Student: The target is a prophage protein from Enterobacteriaceae, and its site is a set of strands with their adjoining loops. The binder is an antibody Fv.

Target sequence: MVIFNIPDIYGRFYLINFDNVKAVSMSDSEECGDLLFEFNDRTRMAISAGLDREGAKEAYSNICRFIGARRVS

Starting design: VH: QVQLVQSGAEVKKPGASVKVSCKASGYTLTDYNMNWVRQAPGQGLEWMGEIDHDSGDTYYDEKFQGRVTMTRDTSISTAYMELSRLRSDDTAVYYCARNKKSAGDGFDYWGQGTTVTVSS VL: DIQMTQSPSFLSASVGDRVTITCRASQSIGSFFAWYQQKPEKAPKRLIYKATTLKSGVPSRFSGSGSGTEFTLTISSLQPEDFATYYCQQYKSTPFTFGQGTKLEIK

Backbone model:
């Protein structure tokens, strides 16, 4: 069980079990700071992690570090 | 240059099976799910299920559970939908349609459709 | 399952008219919502996704609004090529469901 707490820009927190997460992406729009989730059951969710795409990059990076997406050096 | 090209029209007897193909090109297939949607004559759109092109994992509408099988062949970039134990009310146009995983974009490209006629 | 109720089922209007089609979801779907246009003998085409985002190449007379449970498609000045059937769709959760369609006829 891989659970990570994700804050949104409104101060709300989401406990996400990443065993259930099929995919995560940042929005393609530069003006949209959403992190977009697709779960294994194909249910979808958005978390507003920044005011724009640039503002969401840190949150996305934190997710990547948490789930162990590591470059082999 | 995204293209989804489906196999040709089929005429079947009740009780038979049909397998429709959808050949994809012009994009990174592993970033997408492939959906199957049907439309009976004069009726609306009905989602049947989807397959993750990368993993092969499927999710079916329970209405079709036990009769539908969705597969893909990654070597030829082709998705398949097979519907068994056909009945006359399975007569429809069957579409494949892609959606990008997690992107929230809906079904952005559709195949041309495959007419399946089930007649006694 | 999330039910999508689309209204009206049938609409007749003149070129130049402003047309509005509505769709209600039986539970909140956020903005995981799209509008499709389908012409006779053709596959559906996505017009709007994420409730309000216009697909590139779609004329600006088309607009979408709403979030949660109530959504609208507006055509600000109807053109002859807009004769089609329009479908709403939720893609928040499976099964992904469509409205029953609105057939738009030009007078």
């Amino acid at each position: 069980m891989v659970i990570f707490n994700i804050p949104d820009i409104y101060g709300r927190f989401y406990l996400i079990n990443f065993d259930n997460v099929k995919a995560v992406s940042m929005s393609d729009s530069e003006e949209c700071g959403d992190l977009l989730f697709e779960f294994n059951d194909r249910t979808r969710m958005a978390i507003s992690a920044g005011l724009d795409r640039e503002g969401a990059k840190e949150a996305y990076s934190n997710i990547c570090r948490f789930i162990g997406a590591r470059r082999v050096s | 240059q995204v293209q989804l090209v489906q196999s040709g029209a089929e005429v079947k007897k009740p009780g038979a099976s049909v397998k429709v193909s959808c050949k994809a090109s012009g994009y990174t297939l592993t970033d997408y799910n492939m959906n199957w949607v049907r439309q009976a004559p004069g009726q609306g759109l009905e989602w049947m299920g989807e397959i993750d092109h990368d993993s092969g994992d499927t999710y079916y509408d329970e209405k079709f559970q036990g009769r539908v099988t969705m597969t893909r062949d990654t070597s030829i970039s082709t998705a398949y939908m097979e519907l068994s134990r056909l009945r006359s009310d399975d007569t429809a146009v069957y579409y494949c349609a892609r959606n990008k995983k997690s992107a929230g974009d809906g079904f952005d490209y559709w195949g041309q459709g495959t007419t399946v006629t089930v007649s006694s | 399952d999330i039910q999508m109720t689309q209204s009206p089922s049938f609409l007749s209007a003149s070129v130049g008219d402003r047309v509005t089609i509505t769709c209600r979801a039986s539970q909140s779907i956020g903005s995981f919502f799209a509008w499709y246009q389908q012409k006779p003998e053709k596959a559906p085409k996505r017009l709007i996704y994420k409730a309000t985002t216009l697909k590139s190449g779609v004329p600006s007379r088309f607009s979408g609004s709403g979030s949660g449970t109530e959504f609208t498609l507006t055509i600000s000045s109807l053109q002859p090529e807009d004769f089609a059937t329009y479908y709403c769709q939720q893609y928040k959760s499976t099964p992904f469901t469509f409205g029953q369609g609105t057939k738009l006829e030009i007078k």

How should I read the variants?

Tutor: Every structure and outcome here is computed, and none is confirmed by experiment. H: and L: mark the binder's heavy and light chains, and target residues have no prefix. Numbering runs sequentially along each chain. Each variant is made from, and compared with, the best design so far, called the reference.

Student: Are H:p.Asp57Ile and H:p.Thr58Ala together predicted to strengthen or weaken binding?

Tutor: Predicted to strengthen it, so this becomes the reference. In CDR-H2, H:Ile57 keeps the backbone hydrogen bond to target Arg42, while position 58 only grazes that arginine before and after. The contacts don't explain the gain.

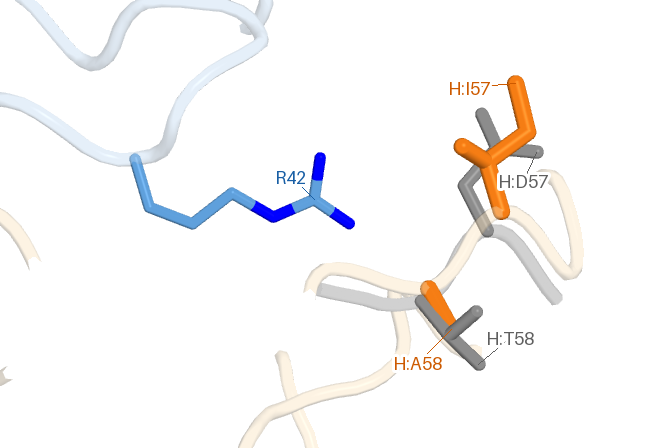
H:p.Asp57Ile and H:p.Thr58Ala near Arg42, with old side chains gray, new ones orange and target residues blue. The close-ups each come from a single predicted structure, whose polar contacts are dashed; the discussion ignores those that don't recur across predictions.

Student: Where does H:p.Tyr59Leu with L:p.Tyr91His belong: stronger, weaker or unchanged?

Tutor: Far weaker in the prediction, so the reference stays. There, H:Tyr59 rests against Asp41 and Arg42, and L:Tyr91 in CDR-L3 has a backbone hydrogen bond to Arg44. The variant cannot be placed reliably on the target. Smaller side chains may support this patch poorly, but neither replacement can be singled out.

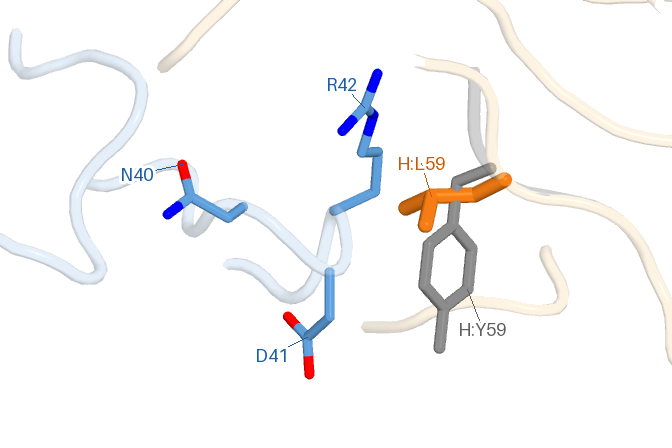
H:p.Tyr59Leu laid onto the reference pose, beside Asn40, Asp41 and Arg42.

Student: Is the variant with H:p.Asn33Asp, H:p.Ser102Asp and L:p.Phe96Leu a predicted improvement?

Tutor: No, a step backward. H:Asp33 in CDR-H1 trades hydrogen bonds to Lys22 and Glu38 for a salt bridge to Lys22, but sits near the like charge of Glu38. H:Asp102 in CDR-H3 still contacts Ala23 and Ser25 but loses Val24, Phe37 and Glu38. L:Leu96 hardly reaches Arg44, whereas the ring lies against both Arg42 and Arg44. Repulsion and lost packing may outweigh the new bridge.

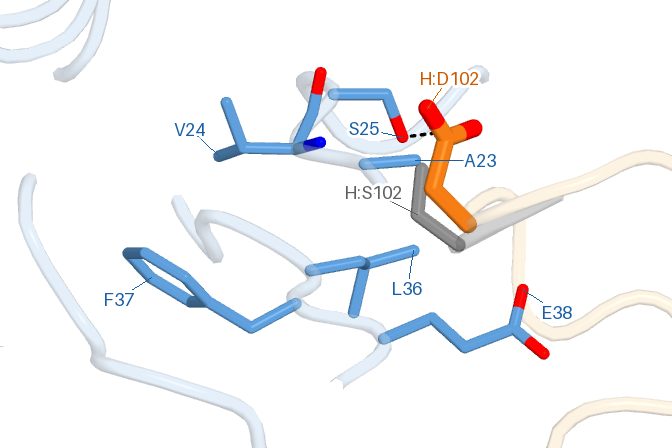
H:p.Ser102Asp with Ala23, Val24, Ser25, Phe37 and Glu38.

Student: Does combining H:p.Ile57Glu, H:p.Asn99Glu and L:p.Lys55Gln make predicted binding worse?

Tutor: No, it is about equivalent, and the reference stays. In CDR-H3, H:Asn99 only brushes Glu38 and Arg44, while H:Glu99 forms a salt bridge with Arg44. However, H:Glu57 loses the bond to Arg42, H:Tyr59 leaves Asp41, and H:Ser102 loses its bond to the Ser25 backbone. Light position 55 makes no lasting contact either way. Gains and losses may cancel.

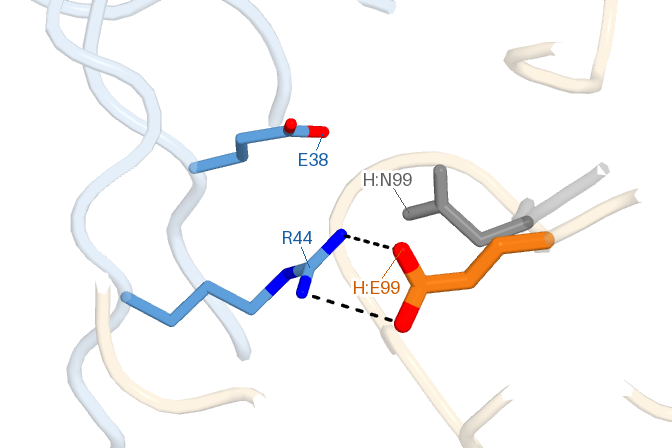
H:p.Asn99Glu with Glu38 and Arg44.

Student: Is H:p.Asn99Glu with H:p.Ser102Asn expected to increase affinity?

Tutor: Yes, an increase is expected, and both replacements carry forward. H:Glu99 again pairs with Arg44. H:Asn102 touches Ala23 and makes backbone hydrogen bonds to Ser25 and Glu38, though serine's packing against Val24 and Phe37 goes. H:Asn33 also loses its hydrogen bonds, while H:Glu50 no longer sits close to Glu38. Better charge matching plausibly helps, but the credit belongs to the pair.

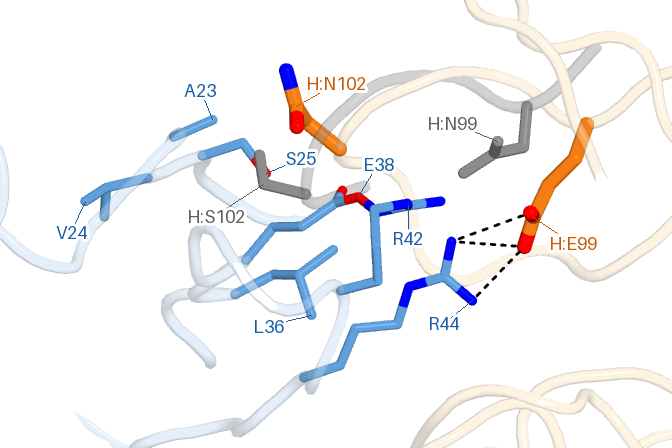
H:p.Ser102Asn and H:p.Asn99Glu with Ala23, Ser25, Glu38 and Arg44.

Student: Do H:p.Glu50Ile, H:p.Gly104Arg and L:p.Thr94Ser together improve, impair or maintain binding?

Tutor: They likely improve it, by the prediction, and all three enter the reference. H:Gly104 scarcely meets Leu36, whereas H:Arg104 lies along Leu36 and Asp34 and forms a salt bridge with the latter. Arginine suits such a spot, with a nonpolar stem and a positive tip. H:Ile50 gives up a salt bridge to Arg42 but still packs there. L:Ser94 exchanges packing against Arg42 for a hydrogen bond to the Asp41 backbone. Elsewhere, H:Ile57 and H:Tyr59 pick up contacts with Arg42 and Asp41 respectively, while H:Lys101 nears the like charge of Lys22.

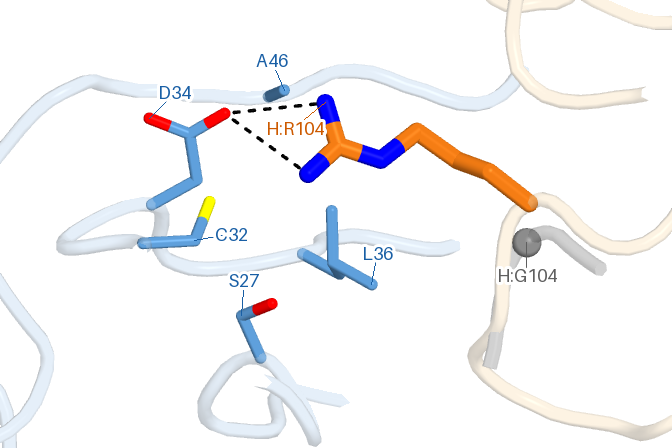
H:p.Gly104Arg with Ser27, Cys32, Asp34, Leu36 and Ala46.

Student: Is H:p.Arg104Asn with L:p.Phe32Ile predicted to strengthen or weaken binding?

Tutor: Predicted to weaken it greatly. H:Asn104 loses the Asp34 bridge and only skims the surface. In CDR-L1, L:Phe32 covers Arg44, Met45 and Ala46, but isoleucine reaches just Arg44. The binder shifts, and L:Ser94 loses its bond to Asp41. Both new side chains may be too short.

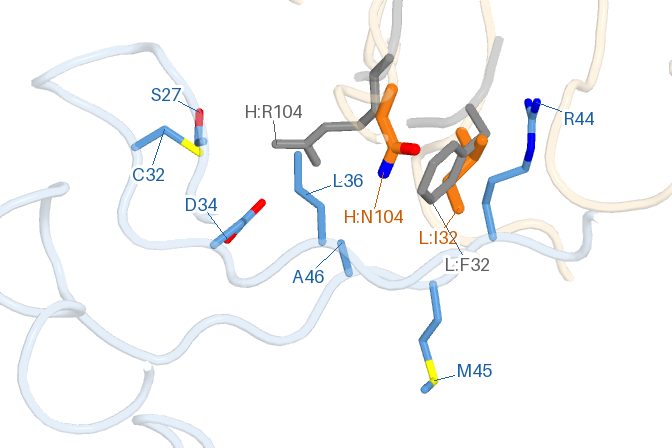
H:p.Arg104Asn and L:p.Phe32Ile with Asp34, Leu36, Arg44, Met45 and Ala46.

Student: How would you sort H:p.Glu99Tyr with L:p.Phe32Gln: stronger, weaker or unchanged?

Tutor: A much weaker predicted binder, with no dependable pose to inspect. The pair removes the charge that meets Arg44 and the ring that covers Arg44 through Ala46, so that strand probably loses support from both chains.

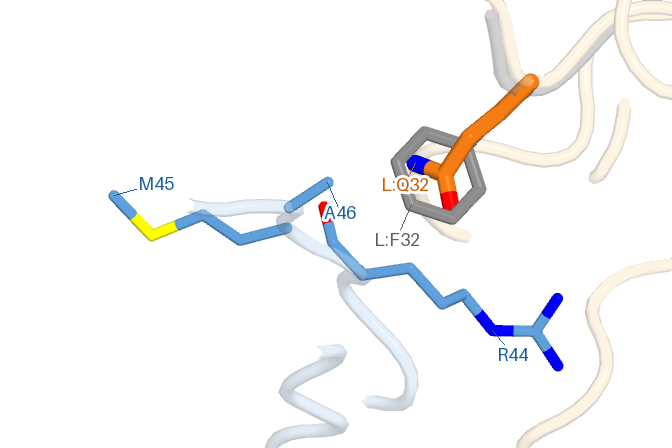
L:p.Phe32Gln laid onto the reference pose, beside Arg44, Met45 and Ala46.

Student: Is H:p.Asn102His with L:p.Lys92Val predicted to improve on the reference?

Tutor: No, it is a large step backward. In the reference, H:Asn102 bonds to Ser25 and L:Lys92 to Arg44, both through backbone atoms. Bulkier histidine or branched valine could disturb that geometry, but the variant's placement is too uncertain to tell.

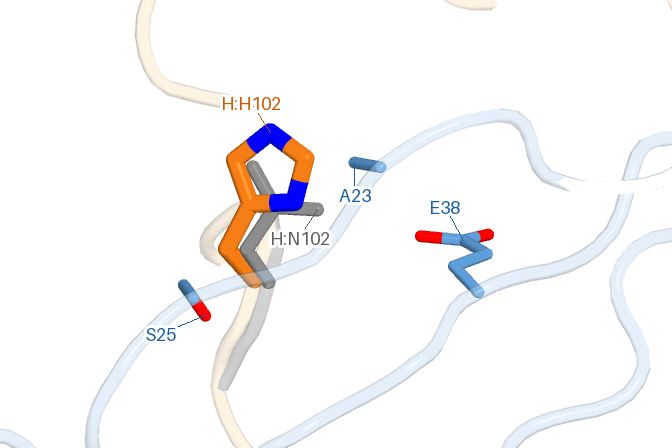
H:p.Asn102His laid onto the reference pose, beside Ala23, Ser25 and Glu38.

Student: Is the variant with H:p.Lys101Met and L:p.Tyr91Arg worse at binding?

Tutor: Yes, it is predicted to be far worse, and no trustworthy pose emerges. Methionine removes a positive charge near Lys22, which looks helpful, but L:Arg91 introduces one where tyrosine bonds to Arg44. Repulsion there could mask any benefit.

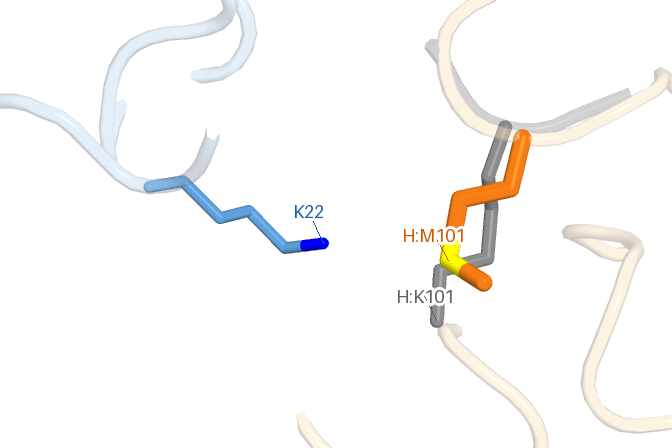
H:p.Lys101Met laid onto the reference pose, beside Lys22.

Student: Should I expect higher affinity from H:p.Arg104Leu with L:p.Lys92Asn?

Tutor: No, a large decrease is expected. H:Leu104 leans on Arg44 instead of Asp34 and Leu36, and cannot form a salt bridge. L:Asn92 keeps the backbone-to-backbone bond with Arg44 but drops lysine's other bond to it, and L:Ser94 lets go of Asp41. Nonpolar packing seems a poor substitute for these polar links.

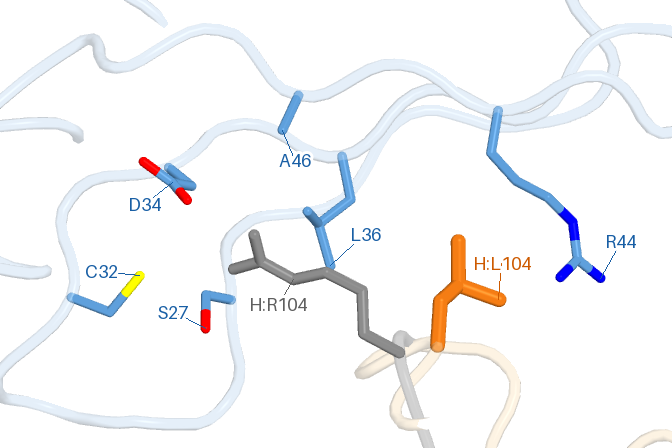
H:p.Arg104Leu with Asp34, Leu36, Arg44 and Ala46.

Student: What is your estimate for H:p.Ile57Asp with H:p.Glu99Gln: improved, impaired or maintained binding?

Tutor: Severely impaired, the prediction suggests. Glutamine has glutamate's shape without the charge for the Arg44 bridge, and aspartate restores the starting residue where H:Ile57 bonds to Arg42. Either could matter, and the variant yields no reliable contacts to check.

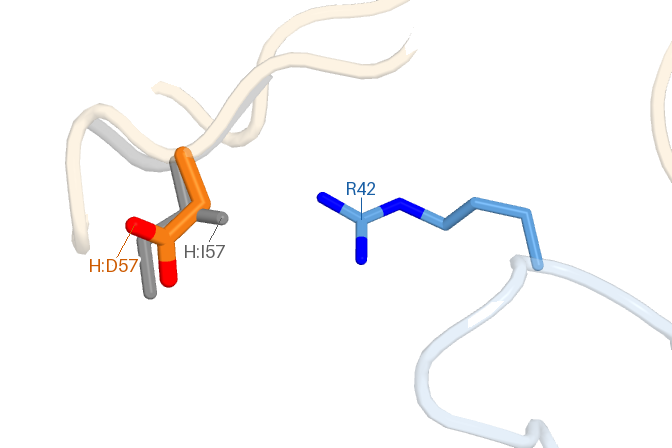
H:p.Ile57Asp laid onto the reference pose, beside Arg42.

Student: Do H:p.Arg104Trp and L:p.Phe32Tyr strengthen or weaken binding?

Tutor: They are predicted to weaken it sharply, leaving the pose unresolved. Tryptophan offers bulk but no charge for Asp34, and tyrosine adds a hydroxyl to the ring that lies on Arg44, Met45 and Ala46. Lost charge pairing and crowding are both possible causes.

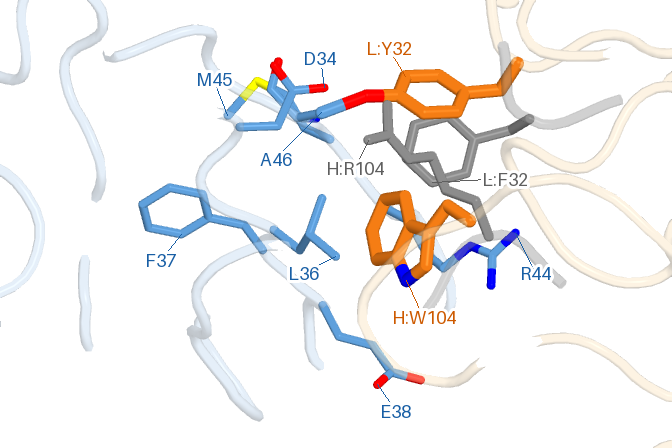
H:p.Arg104Trp and L:p.Phe32Tyr with Asp34, Leu36, Arg44, Met45 and Ala46.

Student: Which bin takes H:p.Tyr59Trp with H:p.Asn102Gln: stronger, weaker or unchanged?

Tutor: Weaker, by a wide predicted margin. Both side chains grow, one where H:Tyr59 meets Asp41 and Arg42, the other where H:Asn102 bonds to Ser25. Room may be limited, though without a credible pose that is only an inference.

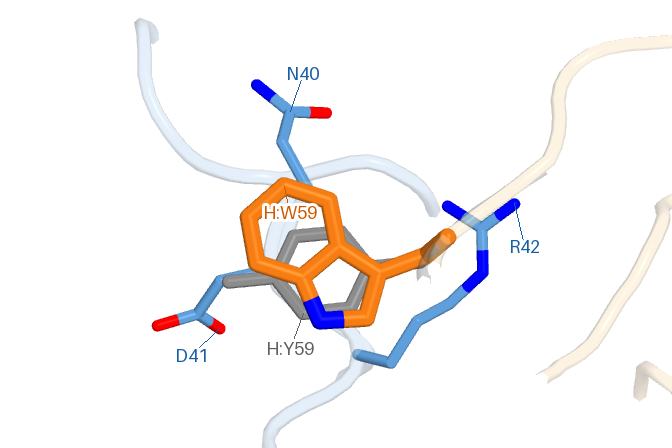
H:p.Tyr59Trp laid onto the reference pose, beside Asn40, Asp41 and Arg42.

Student: Is H:p.Ile50Glu with L:p.Tyr91Ala a predicted improvement?

Tutor: No, a major setback, with no settled placement. Glutamate might recover its earlier bridge to Arg42, where isoleucine only packs, but might also repel Glu38. Alanine removes a ring that may position the L:Tyr91 backbone for its bond to Arg44.

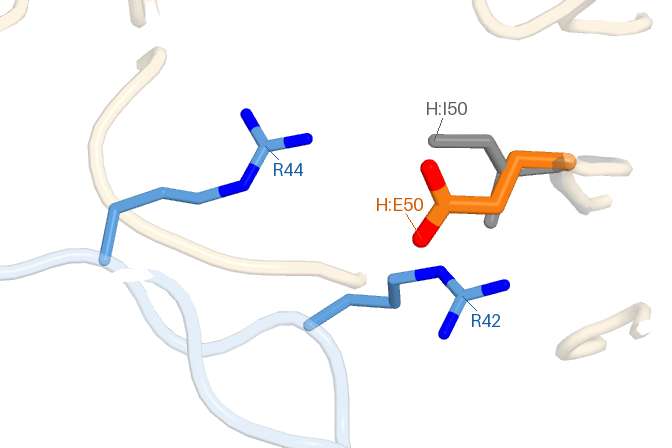
H:p.Ile50Glu laid onto the reference pose, beside Arg42 and Arg44.

Student: Does H:p.Asn102His with H:p.Arg104Ala bind worse than the reference?

Tutor: Yes, it is predicted to be worse. H:His102 keeps the backbone bond to Ser25 and adds packing against Ala23, but H:Ala104 loses Asp34 and hardly reaches Leu36. Elsewhere, H:Asn33 gains a bond to Arg42 as H:Ile57 loses one, and L:Phe32 gains contact with Leu36. The missing bridge is a plausible cause. Histidine fits here, so it may not by itself explain the larger loss alongside L:p.Lys92Val.

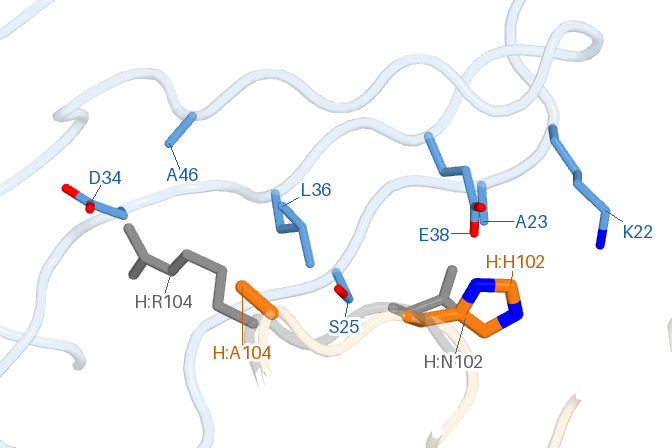
H:p.Asn102His and H:p.Arg104Ala with Ala23, Ser25, Asp34 and Leu36.

Student: Which design is best overall?

Tutor: The one carrying H:p.Glu50Ile, H:p.Asp57Ile, H:p.Thr58Ala, H:p.Asn99Glu, H:p.Ser102Asn, H:p.Gly104Arg and L:p.Thr94Ser. It is predicted to bind far better than the start, with moderate confidence in its interface.

Final design: VH: QVQLVQSGAEVKKPGASVKVSCKASGYTLTDYNMNWVRQAPGQGLEWMGIIDHDSGIAYYDEKFQGRVTMTRDTSISTAYMELSRLRSDDTAVYYCAREKKNARDGFDYWGQGTTVTVSS VL: DIQMTQSPSFLSASVGDRVTITCRASQSIGSFFAWYQQKPEKAPKRLIYKATTLKSGVPSRFSGSGSGTEFTLTISSLQPEDFATYYCQQYKSSPFTFGQGTKLEIK

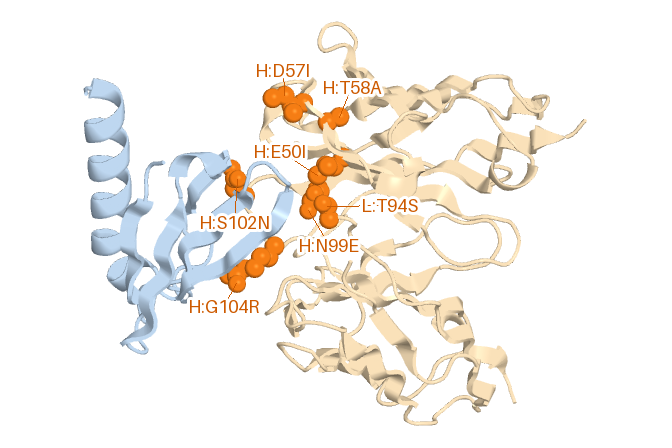
The final complex, with the target pale blue, the binder pale orange and side chains that differ from the start as orange spheres.

Student: What does this target want from a binder?

Tutor: The predictions favor complementary charges: H:Glu99 for Arg44, H:Asp52 for Lys22, and the long, positive H:Arg104 for Asp34 and neighboring Leu36. They favor aromatic rings along Asp41 to Ala46, supplied by H:Tyr59, L:Phe32 and L:Phe96, with nonpolar H:Ile50 against Arg42. Hydrogen bonds involving backbone complete the interface, from H:Ile57, L:Tyr91, L:Lys92 and the compact, polar H:Asn102 and L:Ser94.

They disfavor variants that remove the charge of H:Glu99 or H:Arg104, or that replace H:Tyr59, L:Phe32, L:Tyr91 or L:Lys92, even when one ring stands in for another. Variants that enlarge H:Asn102 also fare poorly. Because every variant combines replacements, these preferences are firmer for the combinations than for any single position.